# Fitting a minibinder to the helical face of a plasmid stabilization protein

The surface this binder covered was mostly helix: a strip of alanines and valines with a tryptophan near one end, bordered by glutamates and arginines. It belongs to a plasmid stabilization system protein from Planctomycetia.

Target sequence: MNVVRLLARARWDLVEAVAYLAERSEKAARRFRVEADETFQRLAAMPGMGARFKAEDPALAGLRYAPISARYRKYVAFYRPIPDGIEVIRVLHGARDIRTALAEEFDAGEEGGDELAP

Starting minibinder, 65 residues: MSEEEEKRRKLNKRLIRMIEKFMKENKSPEFRRKAEEFIEILEQGRPYTVDEAWDRVDFFLSYPR

Predicted structure:
Amino acid sequence: MNVVRLLARARWDLVEAVAYLAERSEKAARRFRVEADETFQRLAAMPGMGARFKAEDPALAGLRYAPISARYRKYVAFYRPIPDGIEVIRVLHGARDIRTALAEEFDAGEEGGDELAP
Amino acid sequence: MSEEEEKRRKLNKRLIRMIEKFMKENKSPEFRRKAEEFIEILEQGRPYTVDEAWDRVDFFLSYPR
């Protein structure tokens, strides 16, 4: 059995991506959601499949990445292998400063992305 | 208004628009009730967690037409 663990920040990233895509097309939003799941399952089955994210920060050691799909290649999943699958840390779009976005996740210390923001 | 509040307001508006589009496709009383419940939360700016948003978005995307 292959585990896909989506961290809170990755779930927010996906909610935001779906909402953005749905403004243009409900079909696109549904398709993105399905294709993201399919990719997460493939990565969970073969965690070494994504590229290594090269970082000097030890906190980012072992991080890998892969596009959500050919259709949604501007969305990139950042994940780590875990014993029975993967842990998805972020899903980031386009030309965002990826190193800064990932550093924010670490500095925030798994902040209450799960938790209510007032 | 803080930067975080503004980001939440923009997301809330996007979510409302998404749900309204889906309500045009689906006239089921169950779907509409769930959609109207979440729209009310979004319009009032009431707080919600990522789990609440995730589960509702997934419900709307997967609900049969």
């Amino acid at each position: 059995m292959n585990v896909v663990r989506l961290l809170a920040r990755a779930r927010w990233d996906l909610v935001e991506a779906v909402a953005y895509l749905a403004e243009r097309s409900e079909k696109a939003a549904r398709r993105f959601r399905v294709e993201a799941d399919e990719t997460f399952q493939r990565l969970a089955a073969m965690p070494g499949m994504g590229a290594r994210f090269k970082a000097e920060d030890p906190a980012l050691a072992g991080l890998r990445y892969a596009p959500i799909s050919a259709r949604y290649r501007k969305y990139v999943a950042f994940y780590r292998p875990i014993p029975d699958g993967i842990e998805v840390i972020r899903v980031l779009h386009g030309a965002r400063d990826i190193r800064t976005a990932l550093a924010e996740e670490f500095d925030a210390g798994e902040e209450g992305g799960d938790e209510l923001a007032p | 208004m803080s930067e975080e509040e503004e980001k939440r307001r923009k997301l809330n508006k996007r979510l409302i628009r998404m749900i309204e589009k889906f309500m045009k496709e689906n006239k089921s009383p169950e779907f509409r009730r769930k959609a109207e419940e979440f729209i009310e939360i979004l319009e009032q700016g009431r707080p919600y967690t990522v789990d609440e948003a995730w589960d509702r978005v997934d419900f709307f995307l997967s609900y049969p037409r």

The binder's first helix ran from the target's Trp12 past Ala19 to Glu23 and Glu26. Its third helix covered the target's Arg11, Val15 and Val18 and reached Arg30 and Arg33.

All structures and outcomes here were computed rather than measured, with each effect judged by comparing predicted interfaces. Every trial mutated the best binder so far, called the reference.

## The faces of the two contact helices

In the first trial, Arg14→His, Trp54→Glu and Leu61→Tyr were expected to weaken the complex. The binder's Trp54 had lain against the target's Leu6, Arg11, Leu14 and Arg33, whereas glutamate reached only Arg11, forming a salt bridge. Histidine traded a salt bridge to the target's Glu23 for a hydrogen bond, and tyrosine lost a backbone hydrogen bond to its Arg30. The binder also shifted, perhaps for want of nonpolar packing.

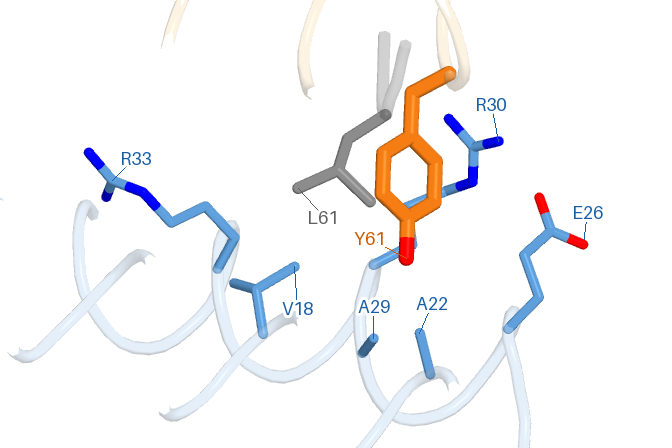
Leu61→Tyr near the target's Val18, Glu26 and Arg30, with the old side chain gray, the new one orange and target residues blue. Throughout, dashed lines are the polar contacts of just the one model drawn; the text goes by what most predictions agree on, which may be fewer bonds.

Next came Leu15→Met and Lys21→Tyr, which diminished predicted binding. Leucine had rested on the target's Val15 and Ala19, but the more flexible methionine only grazed them. Tyrosine kept contact with the target's Glu26 and lost Glu23, while removing a positive charge from an acidic neighborhood.

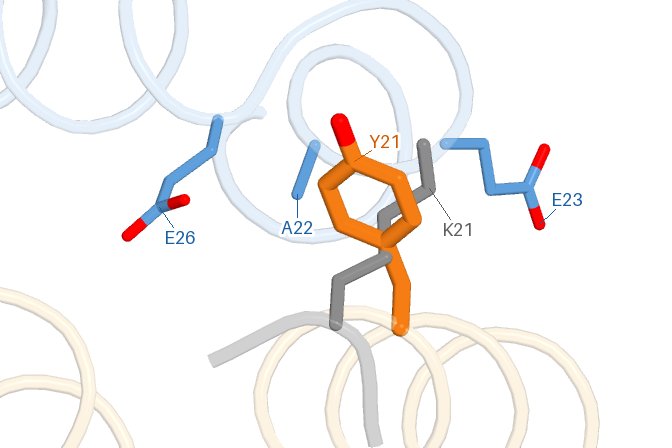
Lys21→Tyr beside the target's Ala22, Glu23 and Glu26.

The computed outcome of Leu15→Ile, Glu25→Ala and Leu61→Phe was a large loss. The binder could not be placed reliably, so its new contacts were unknown. Both leucines had sat on the target's nonpolar strip, where shape may matter as much as greasiness, and alanine could not reproduce glutamate's salt bridge to the target's Arg30.

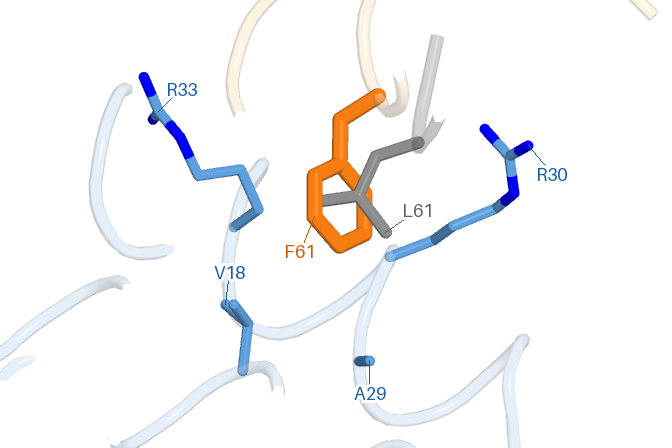
Leu61→Phe with the target's Val18, Ala29, Arg30 and Arg33.

Leu11→Val, Glu25→Lys and Ala53→Leu made the binder far inferior to the reference in predicted binding. Valine still touched the target's Trp12 and Glu16, and the new leucine reached its Val15 as well as Trp12. Lysine turned a like-charge approach to the target's Glu26 into a salt bridge, though it gave up the bridge to Arg30. These reasonable-looking contacts did not explain so large a drop.

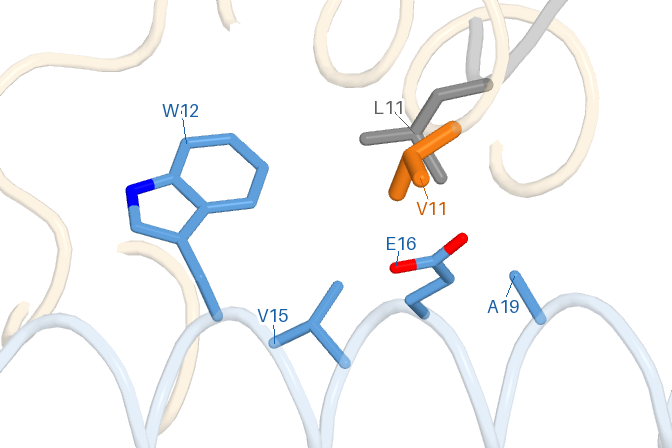
Leu11→Val among the target's Trp12, Val15, Glu16 and Ala19.

Met18→Phe, Lys21→Gln and Leu61→Tyr were expected to weaken the complex greatly, and no dependable arrangement emerged. Methionine had touched the target's Ala22, and leucine its Val18 and Ala29. Rigid rings may have fitted poorly there, although the loss of lysine's charge could also have contributed.

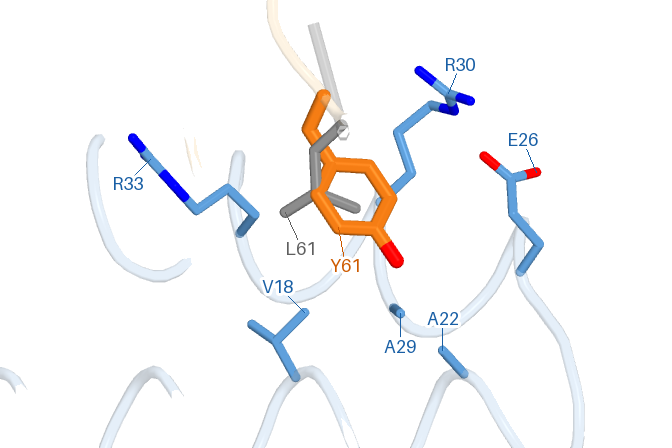
Leu61→Tyr with the target's Val18, Ala22, Ala29 and Arg30.

## The third helix and the loop before it

Glu4→Lys and Val50→Ala enhanced modelled binding, and the pair entered the reference. Binder position 4 had no persistent target contact before or after. Alanine kept valine's contacts with the target's Ala8 and Trp12 but let go of Arg11. Elsewhere, the binder's Trp54 gained the target's Val15, and the binder's Lys21 formed hydrogen bonds to the target backbone at Ala22 and Glu23. A smaller side chain may have let the helices settle, but neither mutation was tested alone.

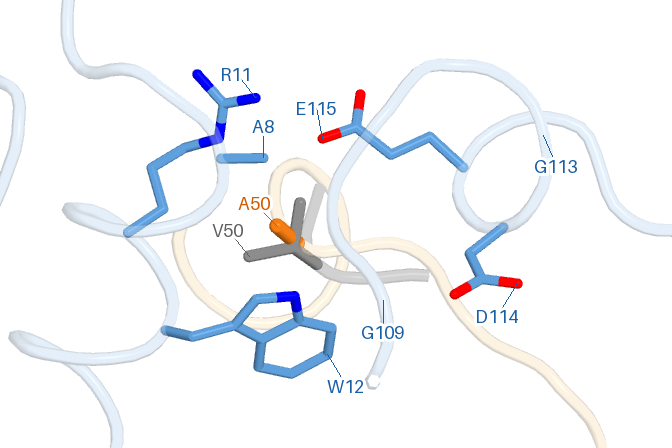
Val50→Ala beside the target's Ala8, Arg11 and Trp12.

For Ala50→Phe, Trp54→Ser and Leu61→Glu, the predicted result was a large loss, with no trustworthy placement of the binder. Together they added bulk near the target's Ala8, removed a broad nonpolar side chain from its Leu14 and Val15, and put a charge where leucine had covered its Val18. Any of these could have unseated the third helix.

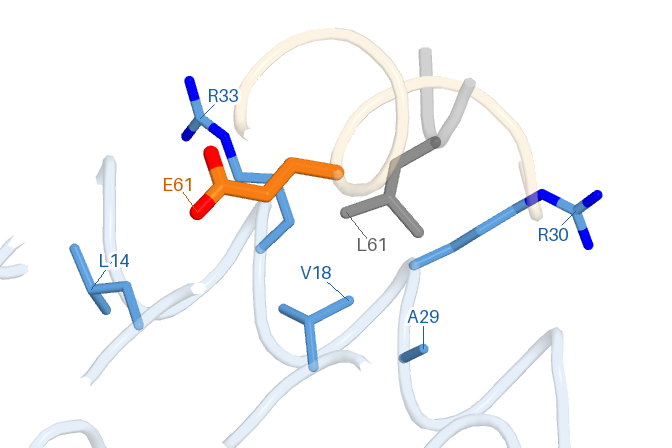
Leu61→Glu, overlaid on the earlier design's pose, with the target's Val18, Ala29, Arg30 and Arg33.

Tyr48→Leu, Thr49→Ser and Asp51→Glu made the binder superior in the predictions, and all three were carried forward. Tyrosine had leaned on the target's Trp12 and threonine on its Glu115, while their replacements only brushed Trp12 and Asp114. Glutamate stayed against the target's Arg11 without aspartate's salt bridge, and the binder's Ala50 gained contact with that arginine. With the mutated residues touching less, the contacts offered no clear reason for the gain.

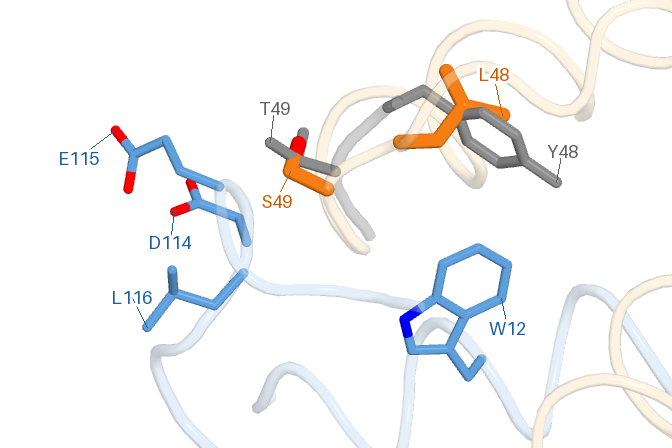
Tyr48→Leu and Thr49→Ser near the target's Trp12, Asp114 and Glu115.

Glu51→Gln, Trp54→Val and Phe60→Asp were expected to weaken the complex severely, leaving its geometry uncertain. Tryptophan had stretched from the target's Arg11 to Val18 and Arg33, probably too far for valine. Phenylalanine's hydrogen bond to the target's Arg30 had involved backbone, so its replacement may have acted through the binder's own structure. Both aspartate and valine are relatively poor helix formers.

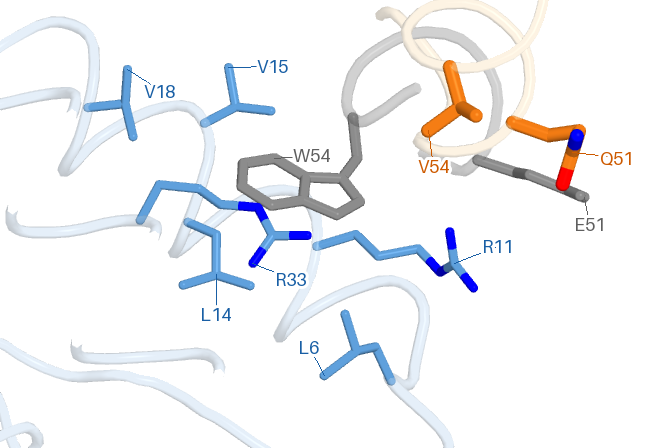
Trp54→Val and Glu51→Gln, overlaid on the earlier design's pose, with the target's Arg11, Leu14, Val15 and Arg33.

## The nonpolar strip and its acidic rim

The next trial combined Met18→Phe, Lys21→Arg and Ala50→Val, and predicted binding fell sharply. Phenylalanine reached the target's Val18 as well as Ala22, while the binder's Val57 lost the target's Val15 and Val18. Valine at position 50 lost the target's Ala8, and arginine preserved lysine's backbone hydrogen bonds. The added bulk may have lifted neighboring side chains off the strip.

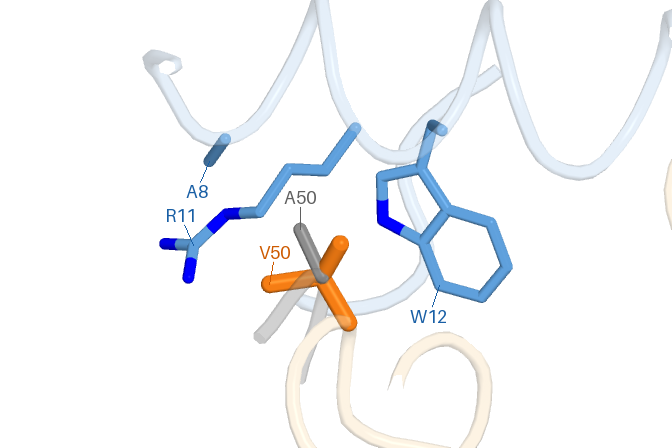
Ala50→Val with the target's Ala8, Arg11 and Trp12.

The computed outcome of Lys21→Arg with Trp54→Leu was essentially no change, so the reference stayed. Arginine again bonded to the target backbone, though it lost contact with Glu26. Leucine retained the target's Arg11, Leu14, Val15 and Arg33, giving up only Val18. This suggested that position 54 did not need an aromatic ring, and that arginine alone was unlikely to explain the preceding loss.

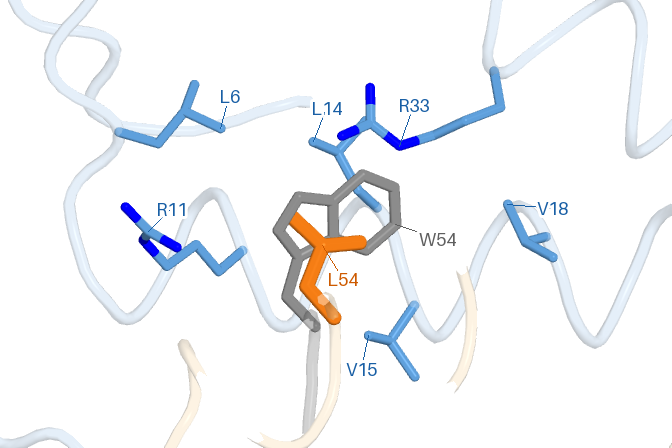
Trp54→Leu among the target's Arg11, Leu14, Val15, Val18 and Arg33.

Arg17→Met, Met18→Leu and Ser49→Lys left the binder far below the reference in modelled binding. Methionine lost arginine's salt bridge to the target's Glu23, while leucine still touched its Ala22 and lysine reached its Glu115. The binder's Lys21 also lost its backbone hydrogen bonds, and its Leu15 left the target's Ala19, consistent with a loosened first helix.

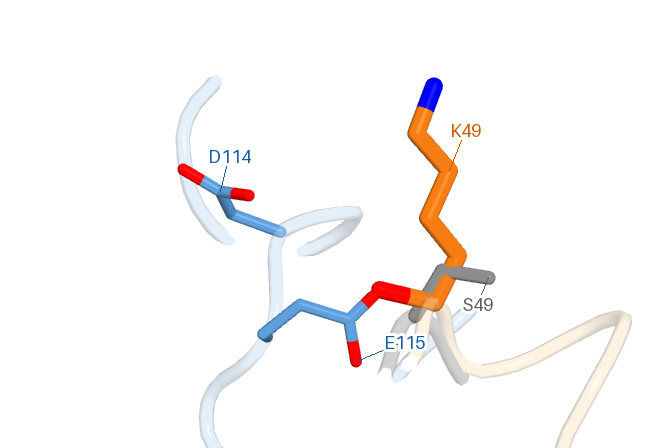
Ser49→Lys near the target's Asp114 and Glu115.

Leu15→Glu and Lys21→Glu were expected to weaken the complex greatly, and the binder found no convincing position. The first put a charge where leucine had covered the target's Val15 and Ala19. The second replaced a hydrogen bond donor with an acid beside the target's Glu23 and Glu26, where repulsion was likely.

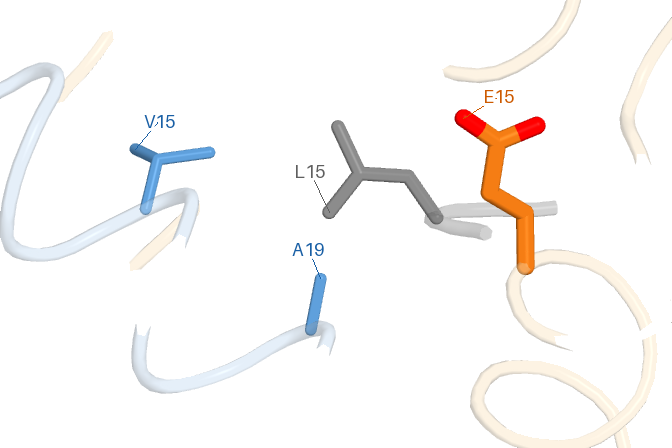
Leu15→Glu, overlaid on the earlier design's pose, with the target's Val15 and Ala19.

With Leu15→Phe, Leu48→Glu and Phe60→Leu, predicted binding was much diminished. The new phenylalanine kept the target's Val15 but lost Ala19, and the binder's Leu11 came away from that valine. Position 48 remained marginal, and position 60 went from a backbone hydrogen bond with the target's Arg30 to a glancing touch. Position 15 again seemed sensitive to shape, although its effect was not isolated.

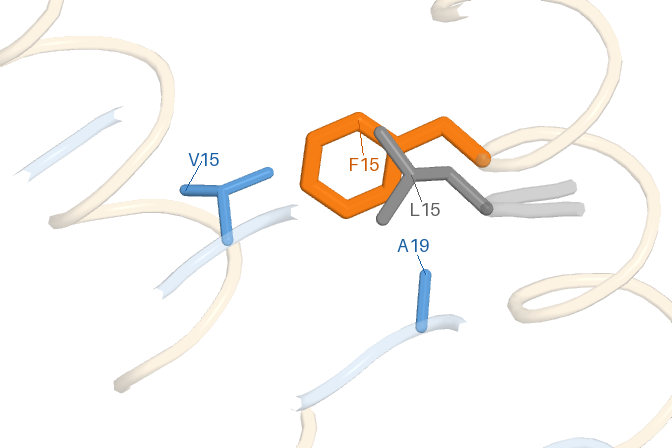
Leu15→Phe beside the target's Val15 and Ala19.

## Around the target's Glu26 and Arg30

The modelled result of Arg8→Tyr, Phe22→Glu and Arg65→Glu was a large loss. Tyrosine lay against the target's Trp12 as arginine had, and both glutamates formed salt bridges to its Arg30. However, the binder's Glu22 now sat close to the target's Glu26, and the binder's Lys21 lost its backbone hydrogen bonds. Those costs may have outweighed the new charge pairs.

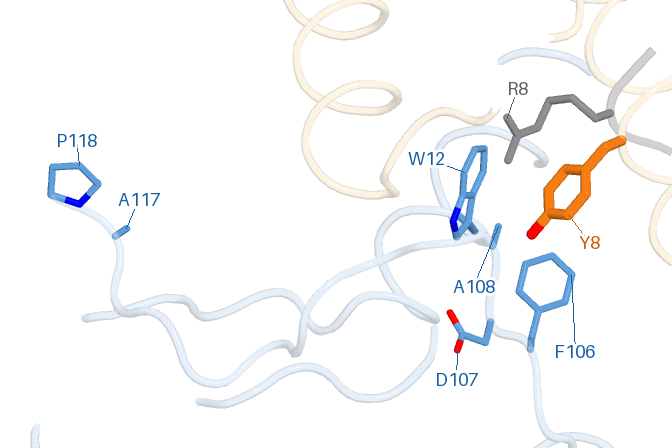
Arg8→Tyr with the target's Trp12, Phe106 and Asp107.

Phe22→Leu, Trp54→Leu and Arg65→Gln made the binder superior in predicted binding, and it became the reference. The binder's Leu22 kept contact with the target's Glu26, while its Leu54 held the target's Arg11, Leu14 and Val15 but released Val18 and Arg33. Glutamine, like arginine, only skimmed the target's Arg30, but without a like charge. Since Trp54→Leu had earlier been part of a neutral pair, the other mutations may have helped, though none was isolated.

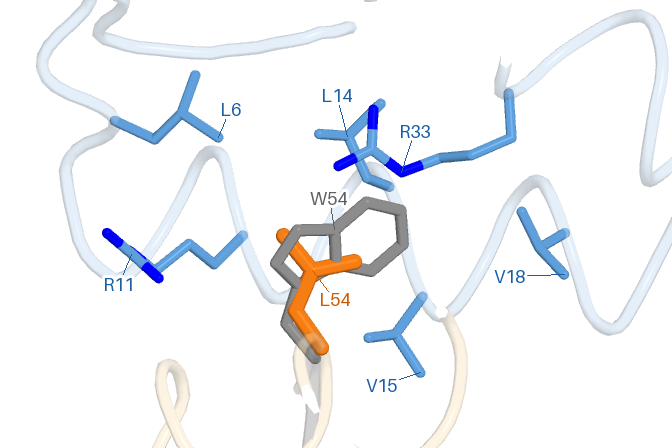
Trp54→Leu with the target's Leu6, Arg11, Leu14, Val15, Val18 and Arg33.

## The whole interface

That design was the best overall, with far better predicted binding than the start. It carried Glu4→Lys, Phe22→Leu, Tyr48→Leu, Thr49→Ser, Val50→Ala, Asp51→Glu, Trp54→Leu and Arg65→Gln.

Final sequence: MSEKEEKRRKLNKRLIRMIEKLMKENKSPEFRRKAEEFIEILEQGRPLSAEEALDRVDFFLSYPQ

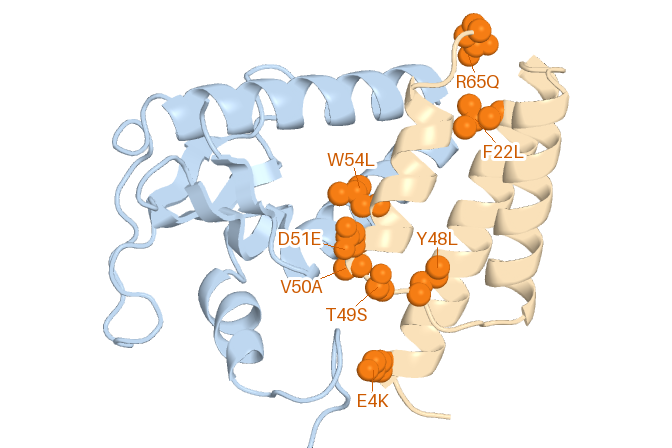
The final complex, with the target pale blue, the binder pale orange and side chains that differ from the start as orange spheres.

The predictions favored a moderately sized aliphatic face. Leucines at binder positions 11, 15, 54 and 61, with Met18 and Val57, covered the target's nonpolar strip, and alanines at 50 and 53 sat against its Trp12. Tryptophan also served at position 54. Around that face, the favored binder paired Arg14 and Arg17 with the target's Glu23, offered Lys21 to the neighboring backbone, and set Asp58 against the target's Arg33.

Because mutations came in groups, the warnings are inferences. The predictions disfavored designs with aromatic rings at binder positions 15, 18 or 61, extra bulk at 50 or 53, short or polar side chains at 54, and acids at 15, 21 or 22. Above all, they favored preserving the close nonpolar fit over adding salt bridges at its edge.